# Mutating a minibinder against a bacterial sensory transduction regulator

The target is a bacterial sensory transduction regulator from Selenomonadaceae, possibly a single domain of the full protein.

Target sequence: MAEEKKGVETNTKALQFQEFLMENEIDVFSTESTDDARQTVIFRSRIEACGQILPMAIFIDTSIFTIIRTQIIAALPADRQPRIKAYLNELNLRFKIFKYYMRDDGTVFLEVCLPFVDETFDSKMVQLILSVIVQHLEDTYEEIMGHIWGGE

The binder is a helical miniprotein of 70 residues.

Starting sequence: SVEELFRRLPEDQQAMVRELVEMARQGTELAAIRDRLPGFGDEKGLSKGERHRVWNIAMELVARARAARQ

In silico complex, binder last:
Amino acid sequence: MAEEKKGVETNTKALQFQEFLMENEIDVFSTESTDDARQTVIFRSRIEACGQILPMAIFIDTSIFTIIRTQIIAALPADRQPRIKAYLNELNLRFKIFKYYMRDDGTVFLEVCLPFVDETFDSKMVQLILSVIVQHLEDTYEEIMGHIWGGE
Amino acid sequence: SVEELFRRLPEDQQAMVRELVEMARQGTELAAIRDRLPGFGDEKGLSKGERHRVWNIAMELVARARAARQ
């Protein structure tokens, strides 16, 4: 299939997710369309877990990969980064579907990647995985905060 | 929005966020700003979760202010 830049209407997965949100009266997302090669649409919201309200975004493009990205902590100082990176590696070893990583500025993200072709895109699965992310954070975030703030 | 999250904080935590943001505006290194947070815990009784929330809100405000100047 040719991946020409033909316009925004070719990202049918994003349209399907927008329709799902409307049909279910889910209004917590702001939506941004980009004009990149894969016609990415970004659905921005927040996740509530363990008394924290965390920025979250869902990236749906014409590729087979839908990304859910949650910001765990902003801008860890450089002296903390090596120890926290080692801990993130341990989290990645412990869990099957979660990708924890740190950007150069010390911001830590939790990502989940869901493979969908257009024919298999499932908005309810995206919503289910959001619930899985919330439960995971409810179970694990106290441990994470302990590593960040408790000097461990 | 981060401004809405800030407004929901108790007033003493809002003051802590403002202090951290001001330290960043004055050019204080992030490690030194982070080192201020244990004092909030000792002085005001903030839990690890409350310190985490204060830090995240403060750092997001700093990042937004820096982006707006560019």

The target site considered here takes in strand residues Arg46, Gln52 to Leu54, Ile72 and Ile73, and loop residues Gly51 and Ala74 to Pro77. Its helices contribute Arg80, Tyr141, Glu142, Met145, Gly146 and Trp149.

All structures and binding effects below are inferred by computation, not observed. Each step mutates the parent sequence, meaning the best design so far, and is compared with it.

## Step 1: E60A

If E60A is introduced, the predicted verdict for binding is impairment. The mutation trades a carboxylate in the binder's fourth helix for a methyl group. Alanine suits a helix but cannot form a salt bridge. Neither the starting design nor this variant can be placed reliably on the target, so no particular contact explains the decline. Glu60 stays.

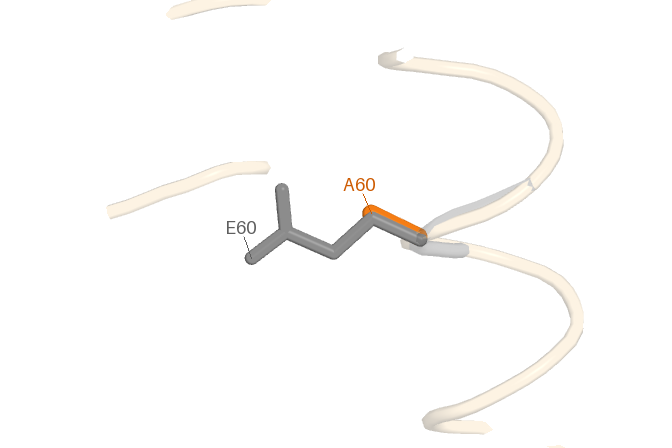
Close-up of E60A with the binders overlaid, in the scheme of gray for old side chains, orange for new and blue for target residues, none of which is near enough to draw here. Throughout, dashed lines are the polar contacts of just the one model drawn; the discussion ignores those that don't recur across predictions.

## Step 2: H52V

H52V, in the binder's fourth helix, is predicted to disfavor binding to the target. Valine lacks histidine's ring and hydrogen-bonding nitrogens, and its branched side chain is less comfortable in a helix. Either difference could matter, but the docking is uncertain before and after. The parent sequence is unchanged.

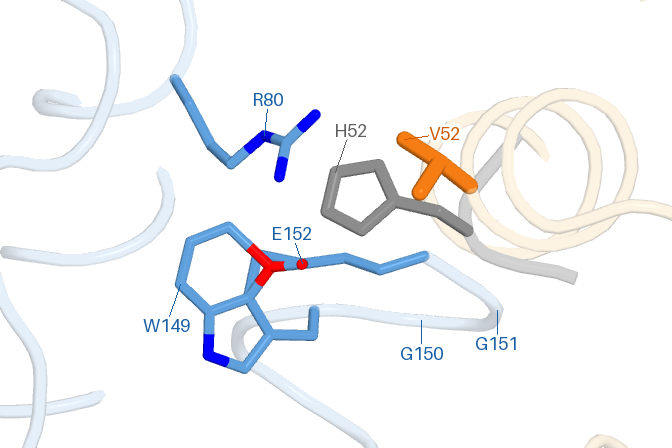
H52V with the binders overlaid, near target Arg80, Trp149 and Glu152.

## Step 3: R8S/L37E/K48R

The R8S/L37E/K48R variant is expected to bind the target worse. The binder loses a positive charge in its first helix, swaps a hydrophobic residue for an acid in its third, and exchanges one base for another in its fourth. No dependable complex emerges, and the three effects cannot be separated. None is kept.

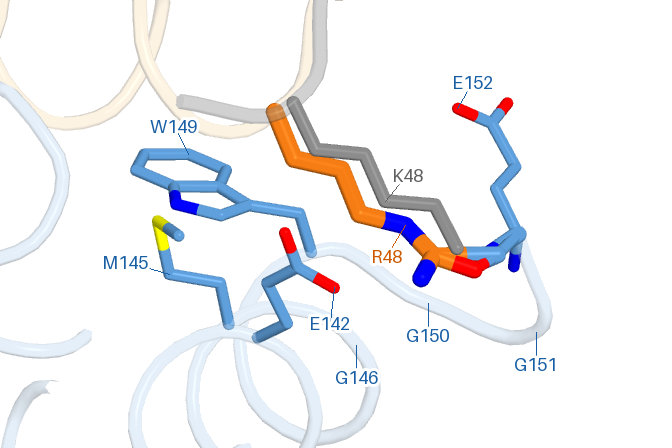
K48R, with target Glu142, Met145, Gly146 and Trp149.

## Step 4: R51L/H52F/M59I

By the model's reckoning, R51L/H52F/M59I is a weaker binder than the parent sequence. Together these mutations make the binder's fourth helix more hydrophobic and remove two side chains capable of hydrogen bonding. The extra nonpolar surface does not give the binder a defined place on the target, and the variant is set aside.

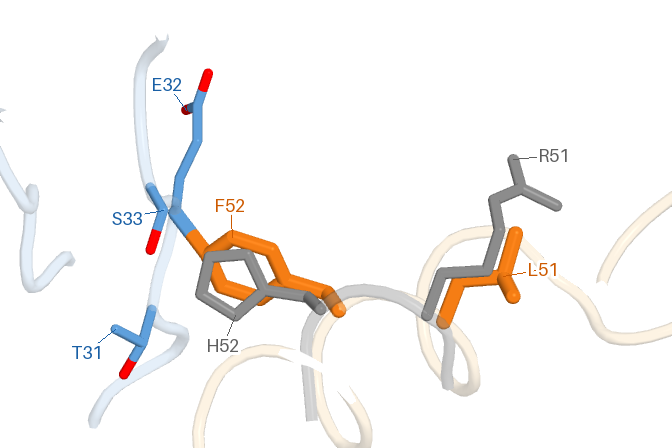
H52F and R51L with the binders overlaid, near target Thr31, Glu32 and Ser33.

## Step 5: R34V

With R34V, the binder is predicted to hold the target more loosely. A long, positively charged side chain in the binder's third helix becomes short and nonpolar. Lost reach, lost charge or a less stable helix might be responsible, but there is no trustworthy interface to inspect. Arg34 stays.

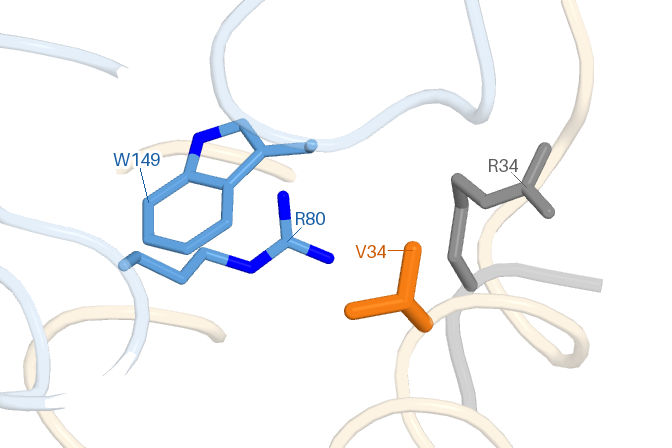
R34V with the binders overlaid, near target Arg80 and Trp149.

## Step 6: H52Y

If H52Y is introduced, the computed verdict for binding is impairment. Tyrosine offers both a ring and a polar group, though it is larger than histidine and places that group differently. The binder's position remains unresolved. Valine and tyrosine have each now fared worse than binder His52, suggesting a preference for histidine that no contact yet explains. The mutation is dropped.

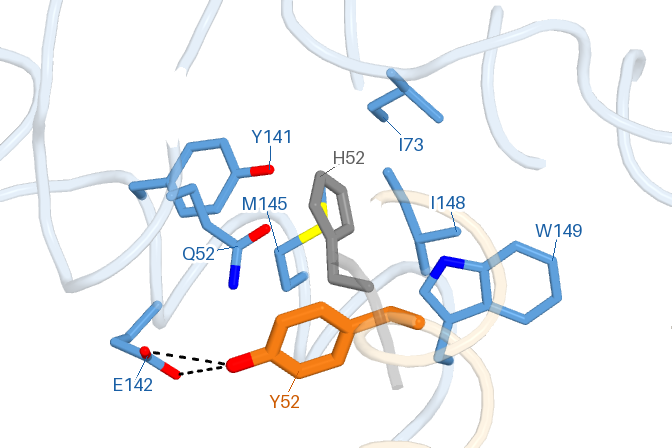
H52Y, with target Gln52, Ile73, Tyr141, Met145 and Trp149.

## Step 7: R34K

R34K, in the binder's third helix, has a roughly neutral predicted influence on binding. Lysine keeps the charge and much of the length of arginine. Compared with valine, this hints that a long polar side chain is better tolerated here, although neither variant docks convincingly. The parent sequence keeps Arg34.

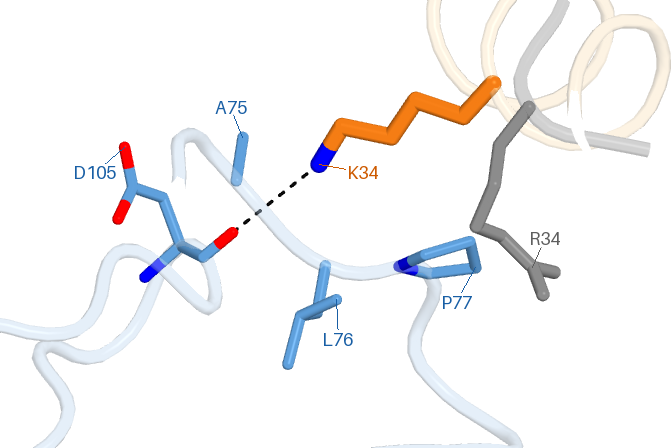
R34K with the binders overlaid, near target Ala75, Leu76, Pro77 and Asp105.

## Step 8: A31N

The A31N variant is predicted to bind the target worse. Asparagine adds an amide to the binder's third helix and is a poorer helix former than alanine. That is one possible cost, but with the complex still undefined, contacts offer no explanation. Ala31 stays.

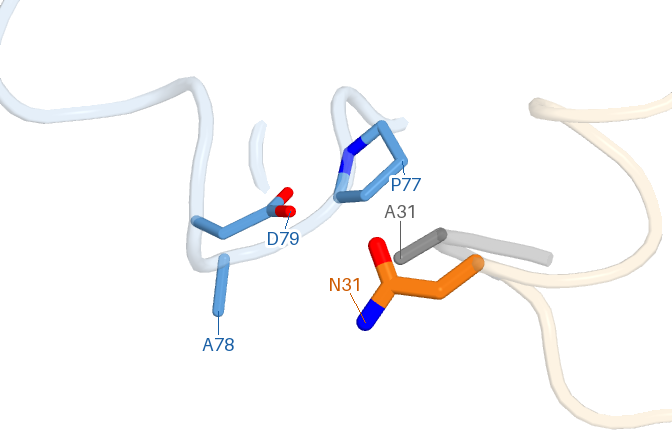
A31N, with target Pro77, Ala78 and Asp79.

## Step 9: L5Y

By the model's reckoning, L5Y is a much stronger binder than the parent sequence. The binder now takes up a well-defined position, with Tyr5 in its first helix resting against target Arg46 and Ile53. An aromatic ring suits this pair, since it can lie along an arginine side chain while also covering a branched hydrocarbon. Leucine is shorter and has no such flat face.

A wider interface appears with it. In the binder's fourth helix, Trp55 and Asn56 hydrogen-bond to the target backbone and Glu60 forms a salt bridge with target Arg46. Tyr5 plausibly supplies the anchor that lets these existing residues settle into one arrangement. L5Y becomes the parent sequence.

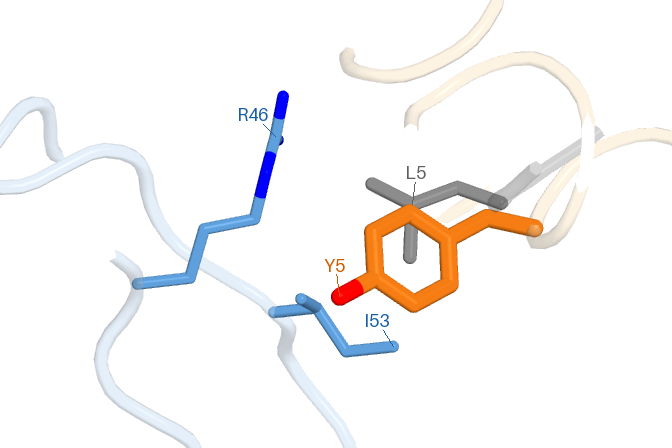
L5Y, with target Arg46 and Ile53.

## Step 10: Y5L/K48H/R64K

With Y5L/K48H/R64K, the binder is expected to hold the target far more loosely. The defined docking disappears. In the parent sequence, Tyr5 meets target Arg46 and Ile53, Lys48 lies against target Gly146 and Trp149, and Arg64 has no persistent partner. Reversing the mutation that established the interface is the likeliest cause, though the other two may contribute. All three are discarded.

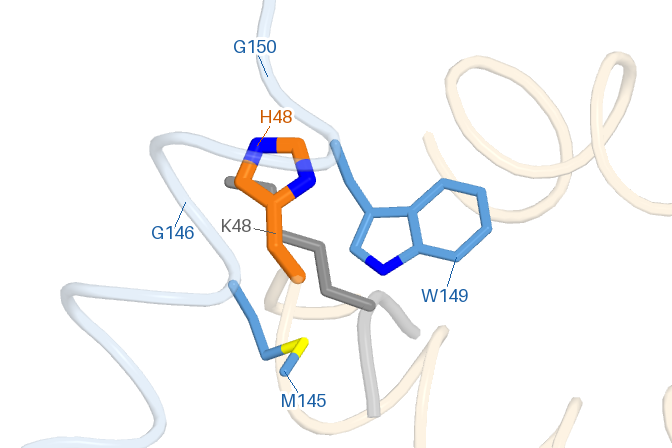
K48H, with target Met145, Gly146, Trp149 and Gly150.

## Step 11: D35W/R53Q/M59I

If D35W/R53Q/M59I is introduced, the predicted verdict for binding is severe impairment. The variant has no reliable placement. In the parent sequence, Asp35 only grazes target Pro77, and Met59 touches target Ala74. Binder Arg53 hydrogen-bonds to the backbone of target Gly51, while its own backbone bonds to target Gln52.

Glutamine may not reach as far as arginine does, isoleucine is stiffer than methionine, and tryptophan adds considerable bulk at the rim. Any of these could disturb the fit. The parent sequence stands.

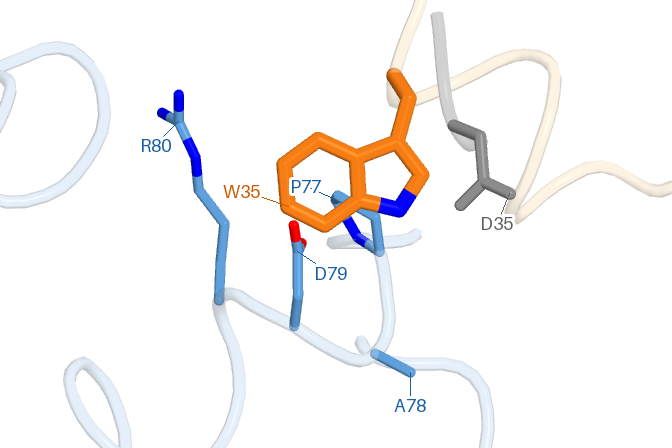
D35W overlaid on the parent complex, with target Pro77, Ala78, Asp79 and Arg80.

## Step 12: K48R/W55F/E60H

K48R/W55F/E60H, within the binding region of the fourth helix, is predicted to strongly disfavor binding. The model can no longer seat the binder with confidence. Binder Trp55 ordinarily lies against target Ile73 and Trp149 and hydrogen-bonds to the backbone of target Ala74. Phenylalanine is smaller and lacks the indole NH needed for that bond.

Histidine at binder position 60 gives up the negative charge that pairs with target Arg46, and arginine at 48 enlarges the group beside target Gly146 and Trp149. The blame cannot be divided, and nothing is carried forward.

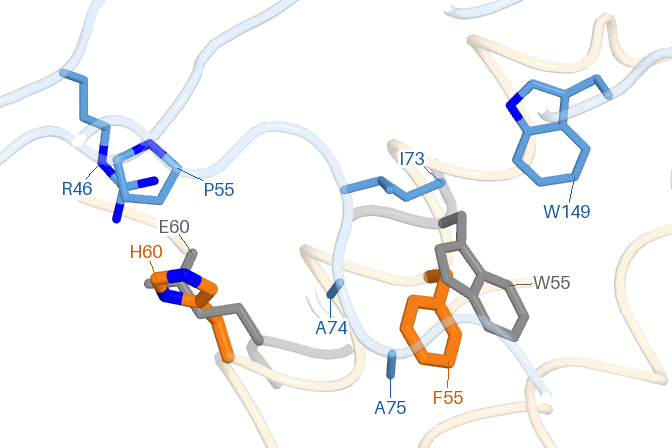
W55F and E60H overlaid on the parent complex, with target Arg46, Ile73, Ala74 and Trp149.

## Step 13: Y5F/R34F/N56Y

The Y5F/R34F/N56Y variant is expected to bind the target much worse. Its docking is again indeterminate. In the parent sequence, Asn56 touches target Ile73 and hydrogen-bonds to the backbone of target Ile72 and Ala74. A compact amide can both donate to and accept from a backbone, and tyrosine is unlikely to reproduce that geometry.

Binder Arg34 lies along target Ala75 and Pro77 and bonds to the backbone of target Asp105, a bond phenylalanine cannot make. Y5F keeps the ring beside target Arg46 and Ile53, and this combination cannot show whether the hydroxyl matters. The variant is dropped.

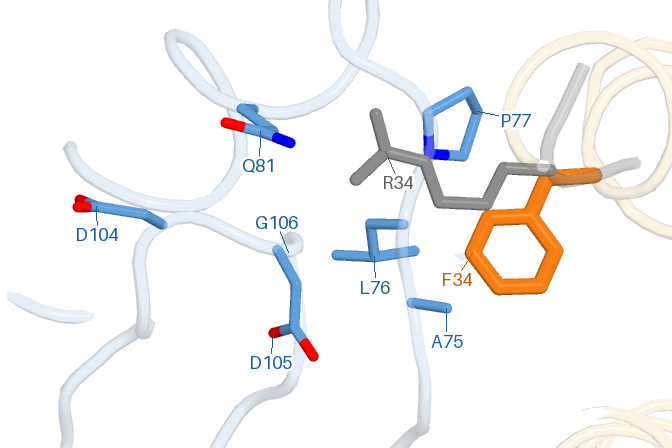
R34F overlaid on the parent complex, with target Ala75, Pro77 and Asp105.

## Step 14: K48H

By the model's reckoning, K48H is a weaker binder than the parent sequence. The complex stays defined. Binder Lys48 touches both Gly146 and Trp149 on the target helix, whereas His48 keeps only Trp149. One turn along the binder helix, His52 loses its hydrogen bond and packing with target Tyr141. The shorter ring seems to shift this end of the interface in this background. Lys48 stays.

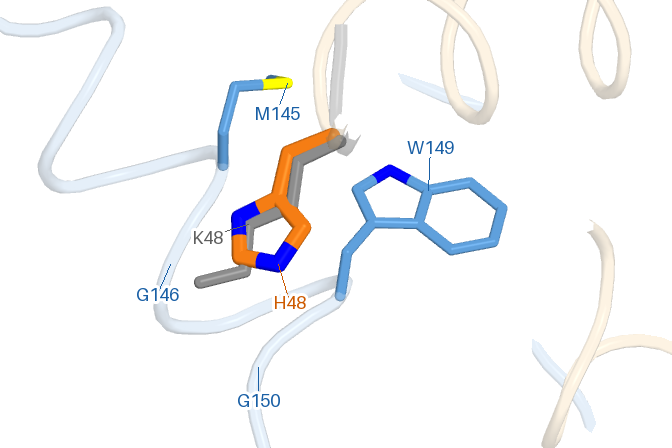
K48H, with target Met145, Gly146, Trp149 and Gly150.

## Step 15: R34Q/G41M/K48H

With R34Q/G41M/K48H, the binder is predicted to hold the target more tightly. In its third helix, Gly41 has no lasting contact, but Met41 reaches target Trp149, offering a flexible nonpolar chain to the indole. Binder Gln34 hydrogen-bonds to the backbone of target Ala75, in place of arginine's bond to Asp105 and its packing with Ala75 and Pro77. Binder His48 now touches target Met145 as well as Gly146 and Trp149.

Elsewhere, binder Trp55 gains target Pro77, while binder Leu37 lets go of target Pro77, Arg80 and Trp149. Because K48H alone is unfavorable, the gain presumably depends on one or both of its companions, but neither is tested separately. All three enter the parent sequence.

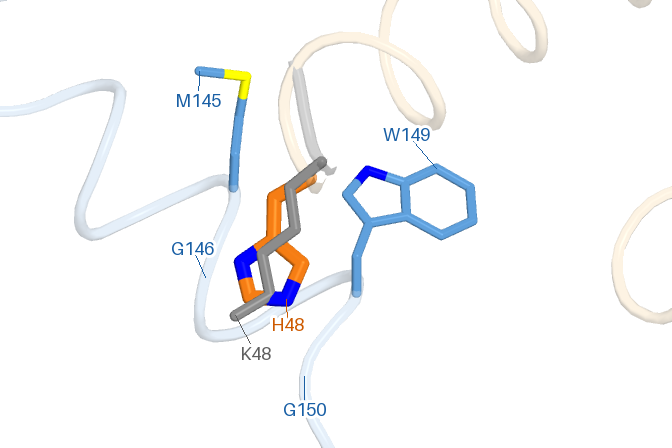
K48H, with target Met145, Gly146, Trp149 and Gly150.

## Step 16: P38L

If P38L is introduced, the predicted verdict for binding is a large improvement. Pro38, in the binder's third helix, has no stable target contact. Leu38 lies against target Arg80 and Trp149, two residues that binder Leu37 released in the previous step. Leucine can cover both the indole and the hydrocarbon stem of the arginine, and removing proline may also relax the helix.

The surrounding contacts adjust. Binder Gln34 gains target Pro77, binder Met59 gains target Ala75, and binder His48 hydrogen-bonds to target Glu142 while leaving Gly146. Binder His52 loses its hydrogen bond and packing with target Trp149. P38L is kept.

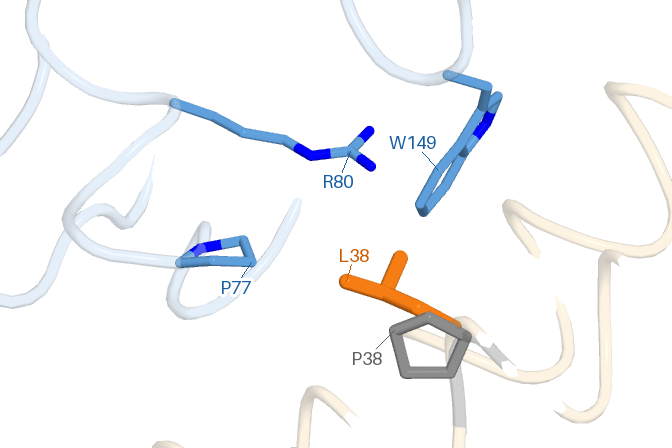
P38L, with target Pro77, Arg80 and Trp149.

## The resulting design

The best design carries L5Y/R34Q/P38L/G41M/K48H. It is predicted to bind far better than the starting design, through a confidently modelled interface.

Final sequence: SVEEYFRRLPEDQQAMVRELVEMARQGTELAAIQDRLLGFMDEKGLSHGERHRVWNIAMELVARARAARQ

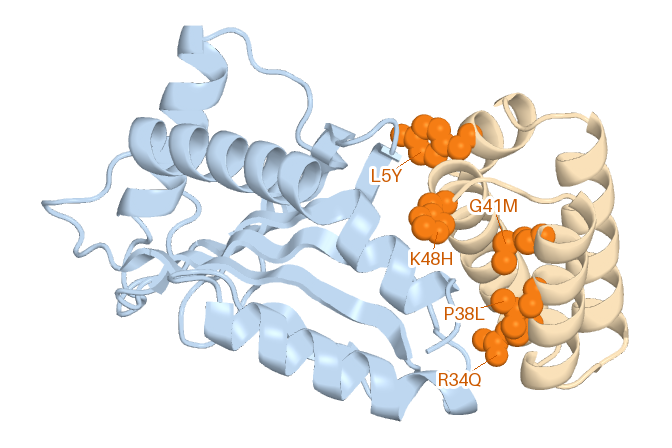
The whole final complex, with the target pale blue, the binder pale orange and the side chains that differ from the start as orange spheres.

## What this target wants from a binder

The predictions favor tyrosine at binder position 5, against target Arg46 and Ile53, and nonpolar surface around target Trp149. Leucine at binder position 38 provides that surface with the clearest support, joined by Met41 and by packing from His48, Arg51 and Trp55. Tyr5 and Leu38 are the two large gains traceable to single mutations.

Along the target backbone, the models favor well-placed hydrogen-bonding side chains. Binder Asn56 bonds to target Ile72 and Ala74, Trp55 to Ala74, Gln34 to Ala75, and Arg53 to Gly51. Binder His52 bonds to both the target Ile72 backbone and Tyr141 while nestling against Gln52, Ile73 and Met145. Binder Met59 covers target Ala74 and Ala75, and the backbone of binder Gly49 bonds to target Gln52.

The predictions argue against leucine at binder position 5, proline at 38, valine at 34, asparagine at 31, alanine at 60, and valine or tyrosine at 52, although those last five were tried only before the interface was defined. Replacing binder Arg53, Trp55 or Asn56 also looks risky, on evidence from combined mutations alone. Histidine at binder position 48 depends on context: it is unfavorable as a lone change, yet part of a predicted improvement alongside Gln34 and Met41.